The target is a bacterial NadR/Ttd14 AAA domain-containing protein.

Target sequence: MIIVNLFGAPGSGKSTGAAYIFSQLKMLGVDAELVTEFAKDKVWENNTEVLNNQTYVFGKQHFRISRCADKVDVIVTDSPLLLSAIYNHSELLGEEFNDLVAKIFKSYNSVNYFISRSKPYNPNGRLQTENESDGIADEIKTLLGRYDVKYTEVSGNTVGYDKIVEDVYRICR

Starting minibinder sequence: DEEEEEDEEEAAAAIARAEEVFNSFGTEEAQFFLRLTYYFADTLKSKKVVKEQAEILVDLYVLENQ

Modelled complex:
């Protein structure tokens, strides 16, 4: 079993890419599962108590992977487990939690991709949004470097997503 | 030293409560959360943090699954 992790800043297309890659692999006959973000469920529910507790959020996200890890050939996710280290703001948890997250993340056989925004950024009123997205992209890459996670950067469009499908299909074959 | 012993006792009590509560659900997910609790207990060096996180996991899990 292999996990296909899509990293990327907001607006990069990683959620669309995850759905696209999942559907393409299924049509090729790969036994694949799509794992989406638990935290988004709680955002829609306005559940700030849960969202403020990253150990619980991580547990729910991890279970979504663990419950099918031995039952499918590929998991595709736009919410890699390692991202919990970015969302951990607890001084008490500190770096020990981040190291635990990294250890669990590395316990899976994974291939990692960074999804780059492919559309030109419209500067009309959006410069701050582009700067914020670029800042998050840099933070994610710093995290990947911190834990020595290798990744391939692809465009957030069908050209990039098709490359991922080809790579993954070759591994599964 | 007395503070460290109290932290160890409180962490052990929190873990024992987690065992009781998660086992009472009888589900695969609850067992997964119990294993996560043990993982924190074995990995995190601060017993104060272990206690706090075990209690948070139990309290939120109960809230969301009752």

All structures and outcomes here are computed predictions rather than measurements, and real binding may differ.

With V49I, is predicted binding to the target tightened or loosened?

Seemingly neither. Val49, on the binder's third helix, rests against the target's Leu92 and Leu93. The slightly larger isoleucine keeps only Leu92, so its extra carbon appears to add little. The starting design remains the parent sequence, the best design so far, on which each mutant is built and against which it is judged.

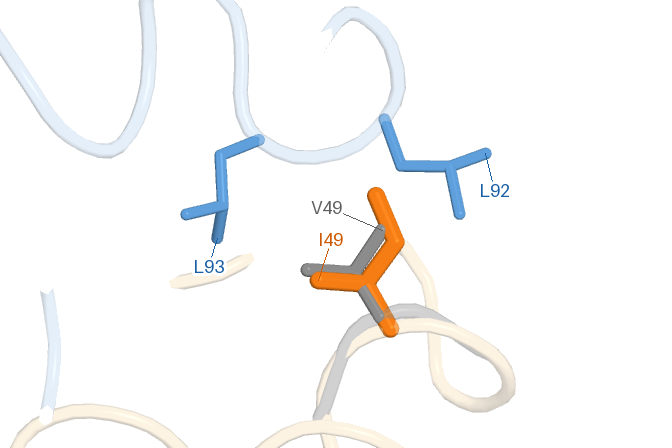
V49I beside target Leu92 and Leu93, with the old side chain gray, the new one orange and target residues blue. Here and below, any dashes link polar atoms that lie close in one sampled model; the discussion ignores those that don't recur across predictions.

What is the predicted binding outcome of E28L/Q53I/I56A/Y61I?

A reduction. In the binder, Leu28 still meets target Phe63, and Ile53 stays against target Thr55 and Leu93 without glutamine's hydrogen bond. The smaller Ala56 and Ile61 only graze target Asn53 and Tyr56, respectively. Thinner packing along the third helix may be responsible, though no substitution can be singled out.

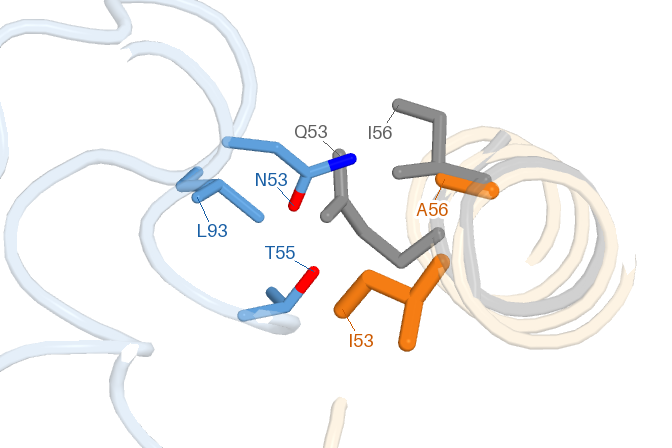
Q53I and I56A with target Asn53, Thr55 and Leu93.

How does E28L/E29A/F32K/T43M stack up against the parent sequence on predicted binding?

Far behind it, with no reliable placement on the target. In the parent sequence, Glu28, Glu29 and Phe32 of the second helix gather around target Phe63, while Thr43 hardly reaches target Leu100. Losing both the Phe32 ring and the salt bridge from Glu29 to target Lys60 could undo this patch.

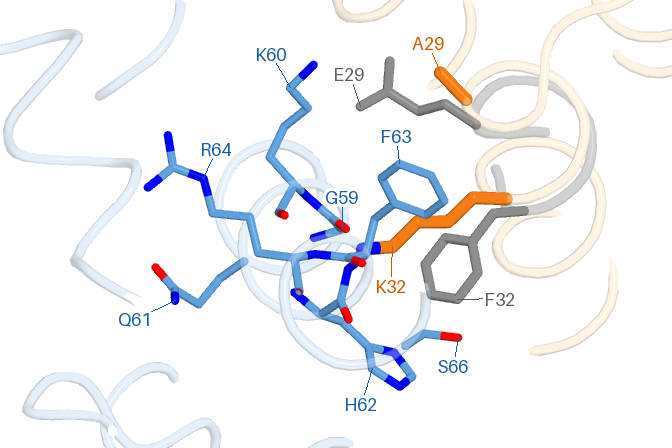
F32K and E29A overlaid on the parent's pose, with target Gly59 through Arg64 and Ser66.

Is the Q53M mutant expected to gain or lose affinity?

It is expected to gain, and it becomes the parent sequence. On the binder's third helix, Gln53 hydrogen-bonds to target Thr55. Methionine gives up that bond but keeps the packing against target Thr55 and Leu93 and also reaches Phe97. A flexible, nonpolar chain probably suits this largely greasy site better than an amide. Among nearby shifts, binder Phe40 leaves target Phe97, and binder Ser46 gains a backbone hydrogen bond to target Glu96.

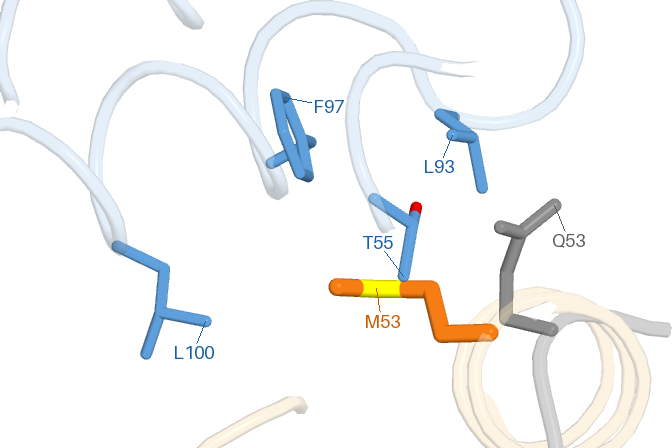
Q53M among target Thr55, Leu93, Phe97 and Leu100.

Does K45H tighten or loosen modelled binding?

Neither, it seems, so the parent sequence stands. This binder loop position hydrogen-bonds to target Glu96 through the backbone, which histidine can do as well as lysine.

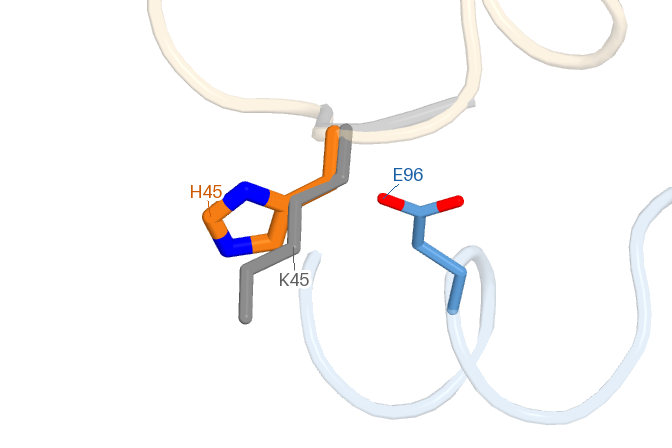
K45H next to target Glu96.

What does K45P do to predicted binding?

It brings an improvement and joins Q53M in the parent sequence. Proline loses the backbone hydrogen bond to target Glu96 and lies against that residue instead, as binder Val49 now does too. Because its ring restricts the backbone, proline may hold the loop in a favorable shape that lysine and histidine do not enforce.

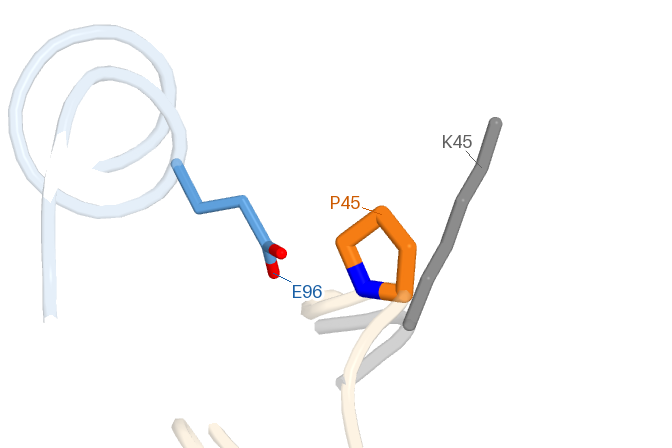
K45P next to target Glu96.

How does E52A compare with the parent sequence on computed binding?

Roughly level, and it is not kept. Glu52, on the binder's third helix, leans on target Leu92 and Leu93, which alanine scarcely reaches. That contact between a charged side chain and leucines apparently contributes little.

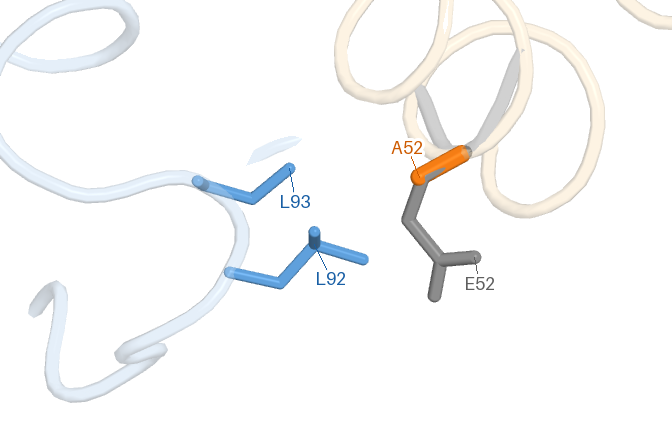
E52A beside target Leu92 and Leu93.

Is T43Y/L44R/Y61V/E64W predicted to gain or lose affinity?

To lose a great deal, and no dependable bound structure emerges. In the parent sequence, Thr43 and Leu44 cover target Leu100, Tyr61 meets target Tyr56, and Glu64 hydrogen-bonds to that tyrosine while pairing with target Lys42 and Lys60. Tryptophan cannot form those salt bridges, and arginine brings charge to a nonpolar contact. Disturbing both regions at once is probably too much.

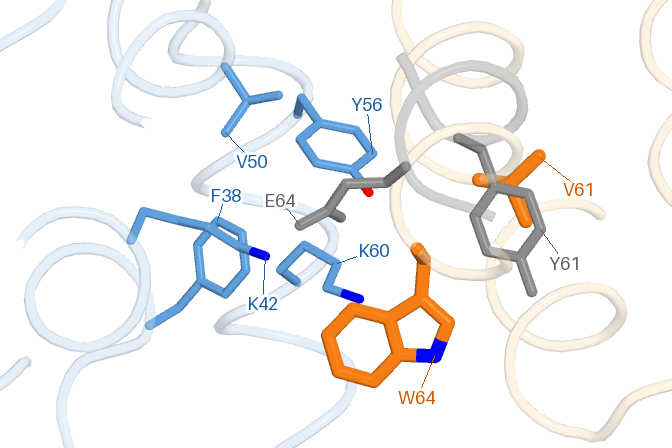
E64W and Y61V overlaid on the parent's pose, with target Phe38, Lys42, Val50, Tyr56 and Lys60.

With Y61V alone, is predicted binding tightened or loosened?

Loosened, by the look of it. Valine, late in the binder's third helix, still touches target Tyr56, but binder Phe33 loses its contact with that ring and binder Glu64 its salt bridge to target Lys60. A broad aromatic side chain may support the packing around the target's tyrosine better than a short, branched one.

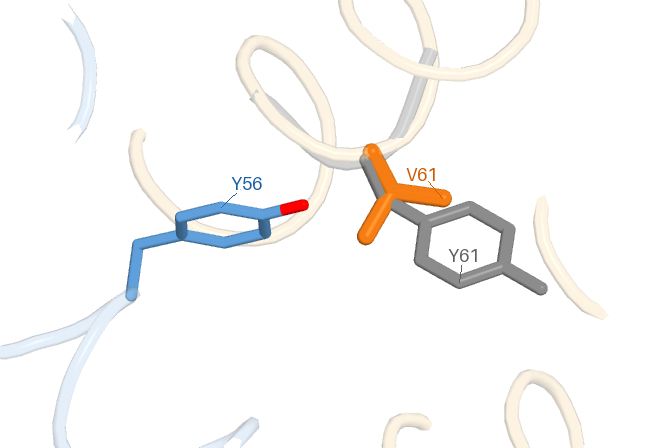
Y61V against target Tyr56.

What is the modelled binding outcome of F32L/L44M/I56A/L60I?

A large reduction. Binder Leu32 keeps target His62 and Phe63 but loses Ser66, and binder Met44 trades target Leu100 for Phe97. The binder's Ala56 and Ile60 both shift from target Asn53 to Asn52, giving up target Thr55 and Val50, respectively. All the new side chains are nonpolar, which suggests that shape and reach matter as well as greasiness, although the blame cannot be divided.

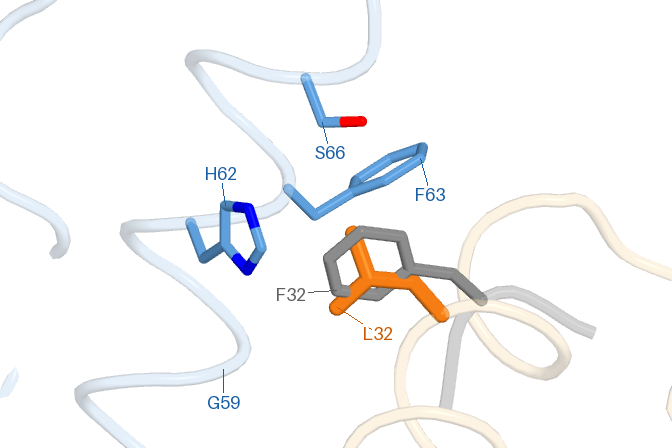
F32L with target Gly59, His62, Phe63 and Ser66.

Where does L44V stand against the parent sequence on predicted binding?

About level, so leucine stays. Valine in this binder loop keeps the contacts with target Glu96 and Leu100, and a smaller nonpolar side chain seems sufficient.

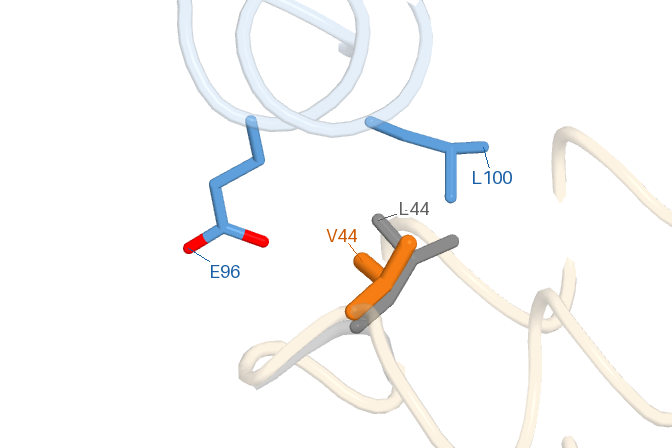
L44V beside target Glu96 and Leu100.

Should I56T be expected to gain or lose affinity?

Likely neither; predicted affinity holds, and the parent sequence is unchanged. Threonine branches like isoleucine and preserves the third helix's contacts with target Asn53 and Thr55, polar neighbors that plausibly tolerate its hydroxyl. Binder Tyr61 slips off target Tyr56, and binder Glu64 parts from target Lys60, without evident cost.

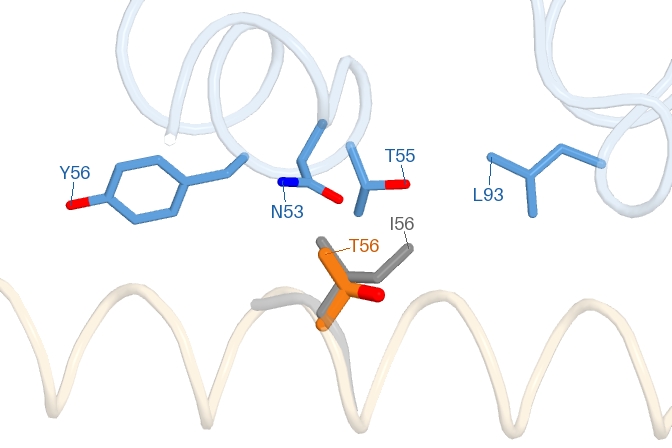
I56T among target Asn53, Thr55, Tyr56 and Leu93.

Does F33V/E52T/M53R/L57R tighten or loosen computed binding?

It loosens it severely, leaving the binder's placement uncertain. In the parent sequence, Phe33 lies across target Tyr56, Gly59 and Lys60, while Met53 and Leu57 flank target Thr55. Shrinking the ring and putting arginines into this close packing are plausible causes, since charge is costly to bury. E52T is less suspect, given that alanine is tolerated there.

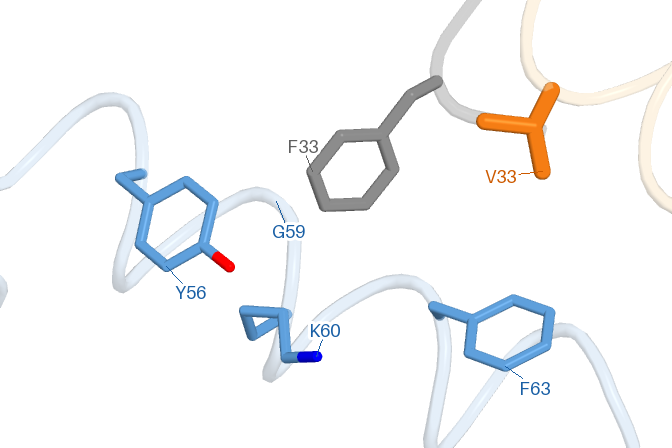
F33V overlaid on the parent's pose, with target Tyr56, Gly59, Lys60 and Phe63.

What happens to predicted binding with F40Y?

It is reduced. Either ring on the binder's second helix touches target Thr55 and Leu100, so the contacts do not explain the loss. One possibility is that the added hydroxyl is shielded from water without finding a hydrogen-bond partner.

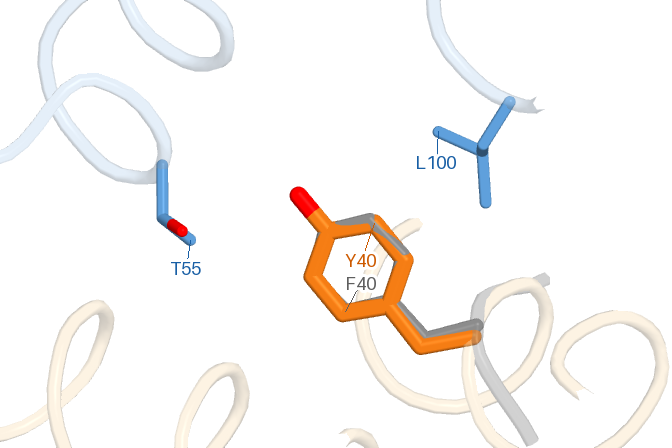
F40Y with target Thr55 and Leu100.

How does E28Q stack up against the parent sequence on modelled binding?

Roughly level, and it is not carried forward. Glutamine on the binder's second helix rests on target Phe63 just as glutamate does, suggesting that the negative charge is dispensable here.

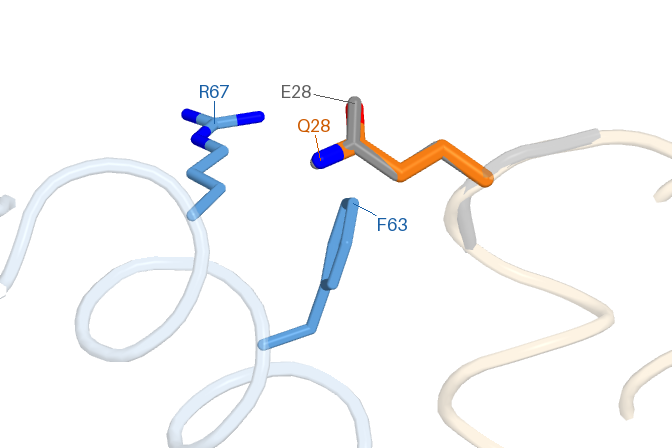
E28Q near target Phe63 and Arg67.

Is the Y61G mutant predicted to gain or lose affinity?

To lose heavily, with no trustworthy docked arrangement. Glycine removes the binder side chain that meets target Tyr56, and its flexibility tends to destabilize helices. Either effect could explain why it fares worse than valine.

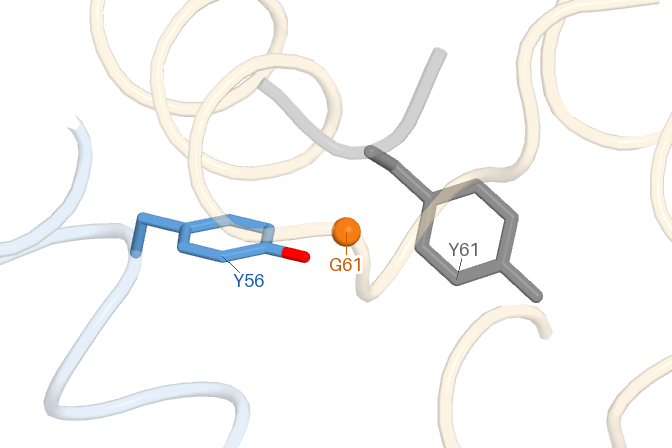
Y61G overlaid on the parent's pose, with target Tyr56.

With F40H/I56V/L60F/Y61V, is modelled binding tightened or loosened?

Greatly loosened, by the look of it. The binder's more polar His40 loses target Thr55 and only brushes Leu100. Binder Val56 keeps isoleucine's partners, but Phe60 loses target Asn53, and Val61 hardly meets target Tyr56. Y61V is unfavorable alone, and the larger drop suggests that the accompanying substitutions add to the harm.

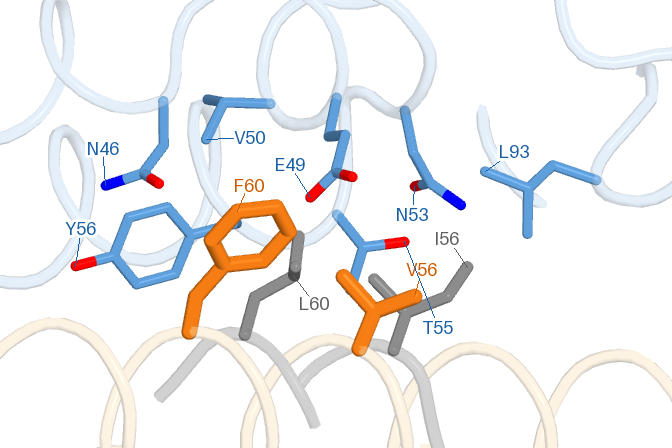
L60F and I56V with target Asn46, Glu49, Val50, Asn53, Thr55, Tyr56 and Leu93.

What is the computed binding outcome of I56Y?

A large reduction. The binder's new tyrosine keeps target Asn53 but loses Thr55. The salt bridge from binder Glu64 to target Lys60 also goes, though that happens harmlessly in other mutants. More likely, the bulky ring fits poorly in a space that accepts compact isoleucine or threonine.

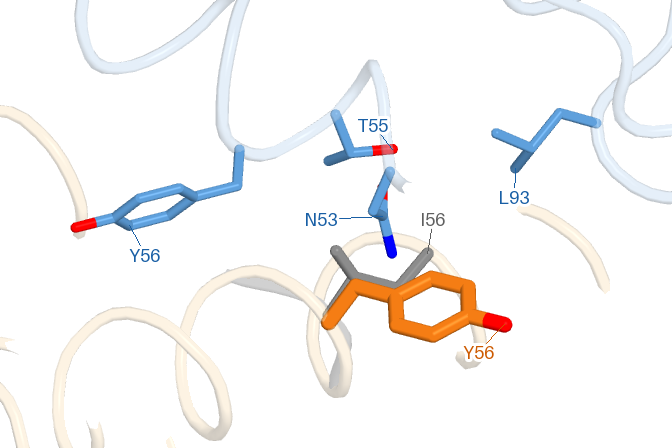
I56Y among target Asn53, Thr55, Tyr56 and Leu93.

How does D1S/F40I/I56T/L60M compare with the parent sequence on predicted binding?

Ahead of it, and all four substitutions are kept. Binder Ser1, like the aspartate it replaces, has no lasting target contact, while Ile40 loses target Thr55 and only skims Leu100. Binder Thr56 retains target Asn53 and Thr55, and binder Met60 retains target Val50, Asn53 and Tyr56. With no new contacts, the gain has no clear explanation. Flexible methionine may settle in more comfortably, but only I56T has been tried alone, and it is neutral.

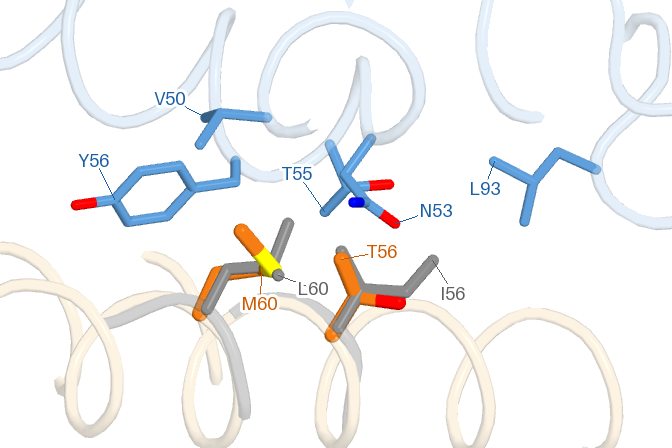
L60M and I56T with target Val50, Asn53, Thr55, Tyr56 and Leu93.

Which design comes out best overall?

It is D1S/F40I/K45P/Q53M/I56T/L60M, predicted to bind far better than the starting design, with a confidently modelled interface.

Final sequence: SEEEEEDEEEAAAAIARAEEVFNSFGTEEAQFFLRLTYYIADTLPSKKVVKEMAETLVDMYVLENQ

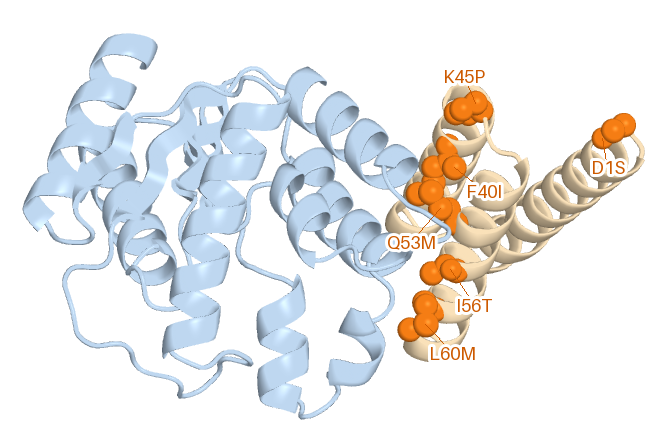
The final complex, with the target pale blue, the binder pale orange and side chains that differ from the start as orange spheres.

What does this target want from a binder?

The predictions favor two helices with closely fitted, mostly nonpolar contacts. The clearest gains come from methionine at binder position 53, reaching target Leu93 and Phe97, and proline at loop position 45, against target Glu96. Binder position 61 does best with its aromatic tyrosine against target Tyr56, position 56 with compact isoleucine or threonine, and position 60 with leucine or methionine. Position 40 appears to prefer a nonpolar side chain.

The best design also keeps binder Phe32 against target His62 and Phe63, binder Phe33 and Leu57 around target Tyr56 and Thr55, and binder Glu29 and Glu64 paired with target Lys60 and Lys42, respectively. These look worth preserving, although they are altered only in combined mutants. Binder positions 28, 44, 49 and 52 each tolerate a modest substitution.

The predictions argue against shrinking binder position 61 and against tyrosine at 40 or 56. Less certainly, they disfavor alanine at 56 and positive charge at the packing positions 32, 44, 53 and 57.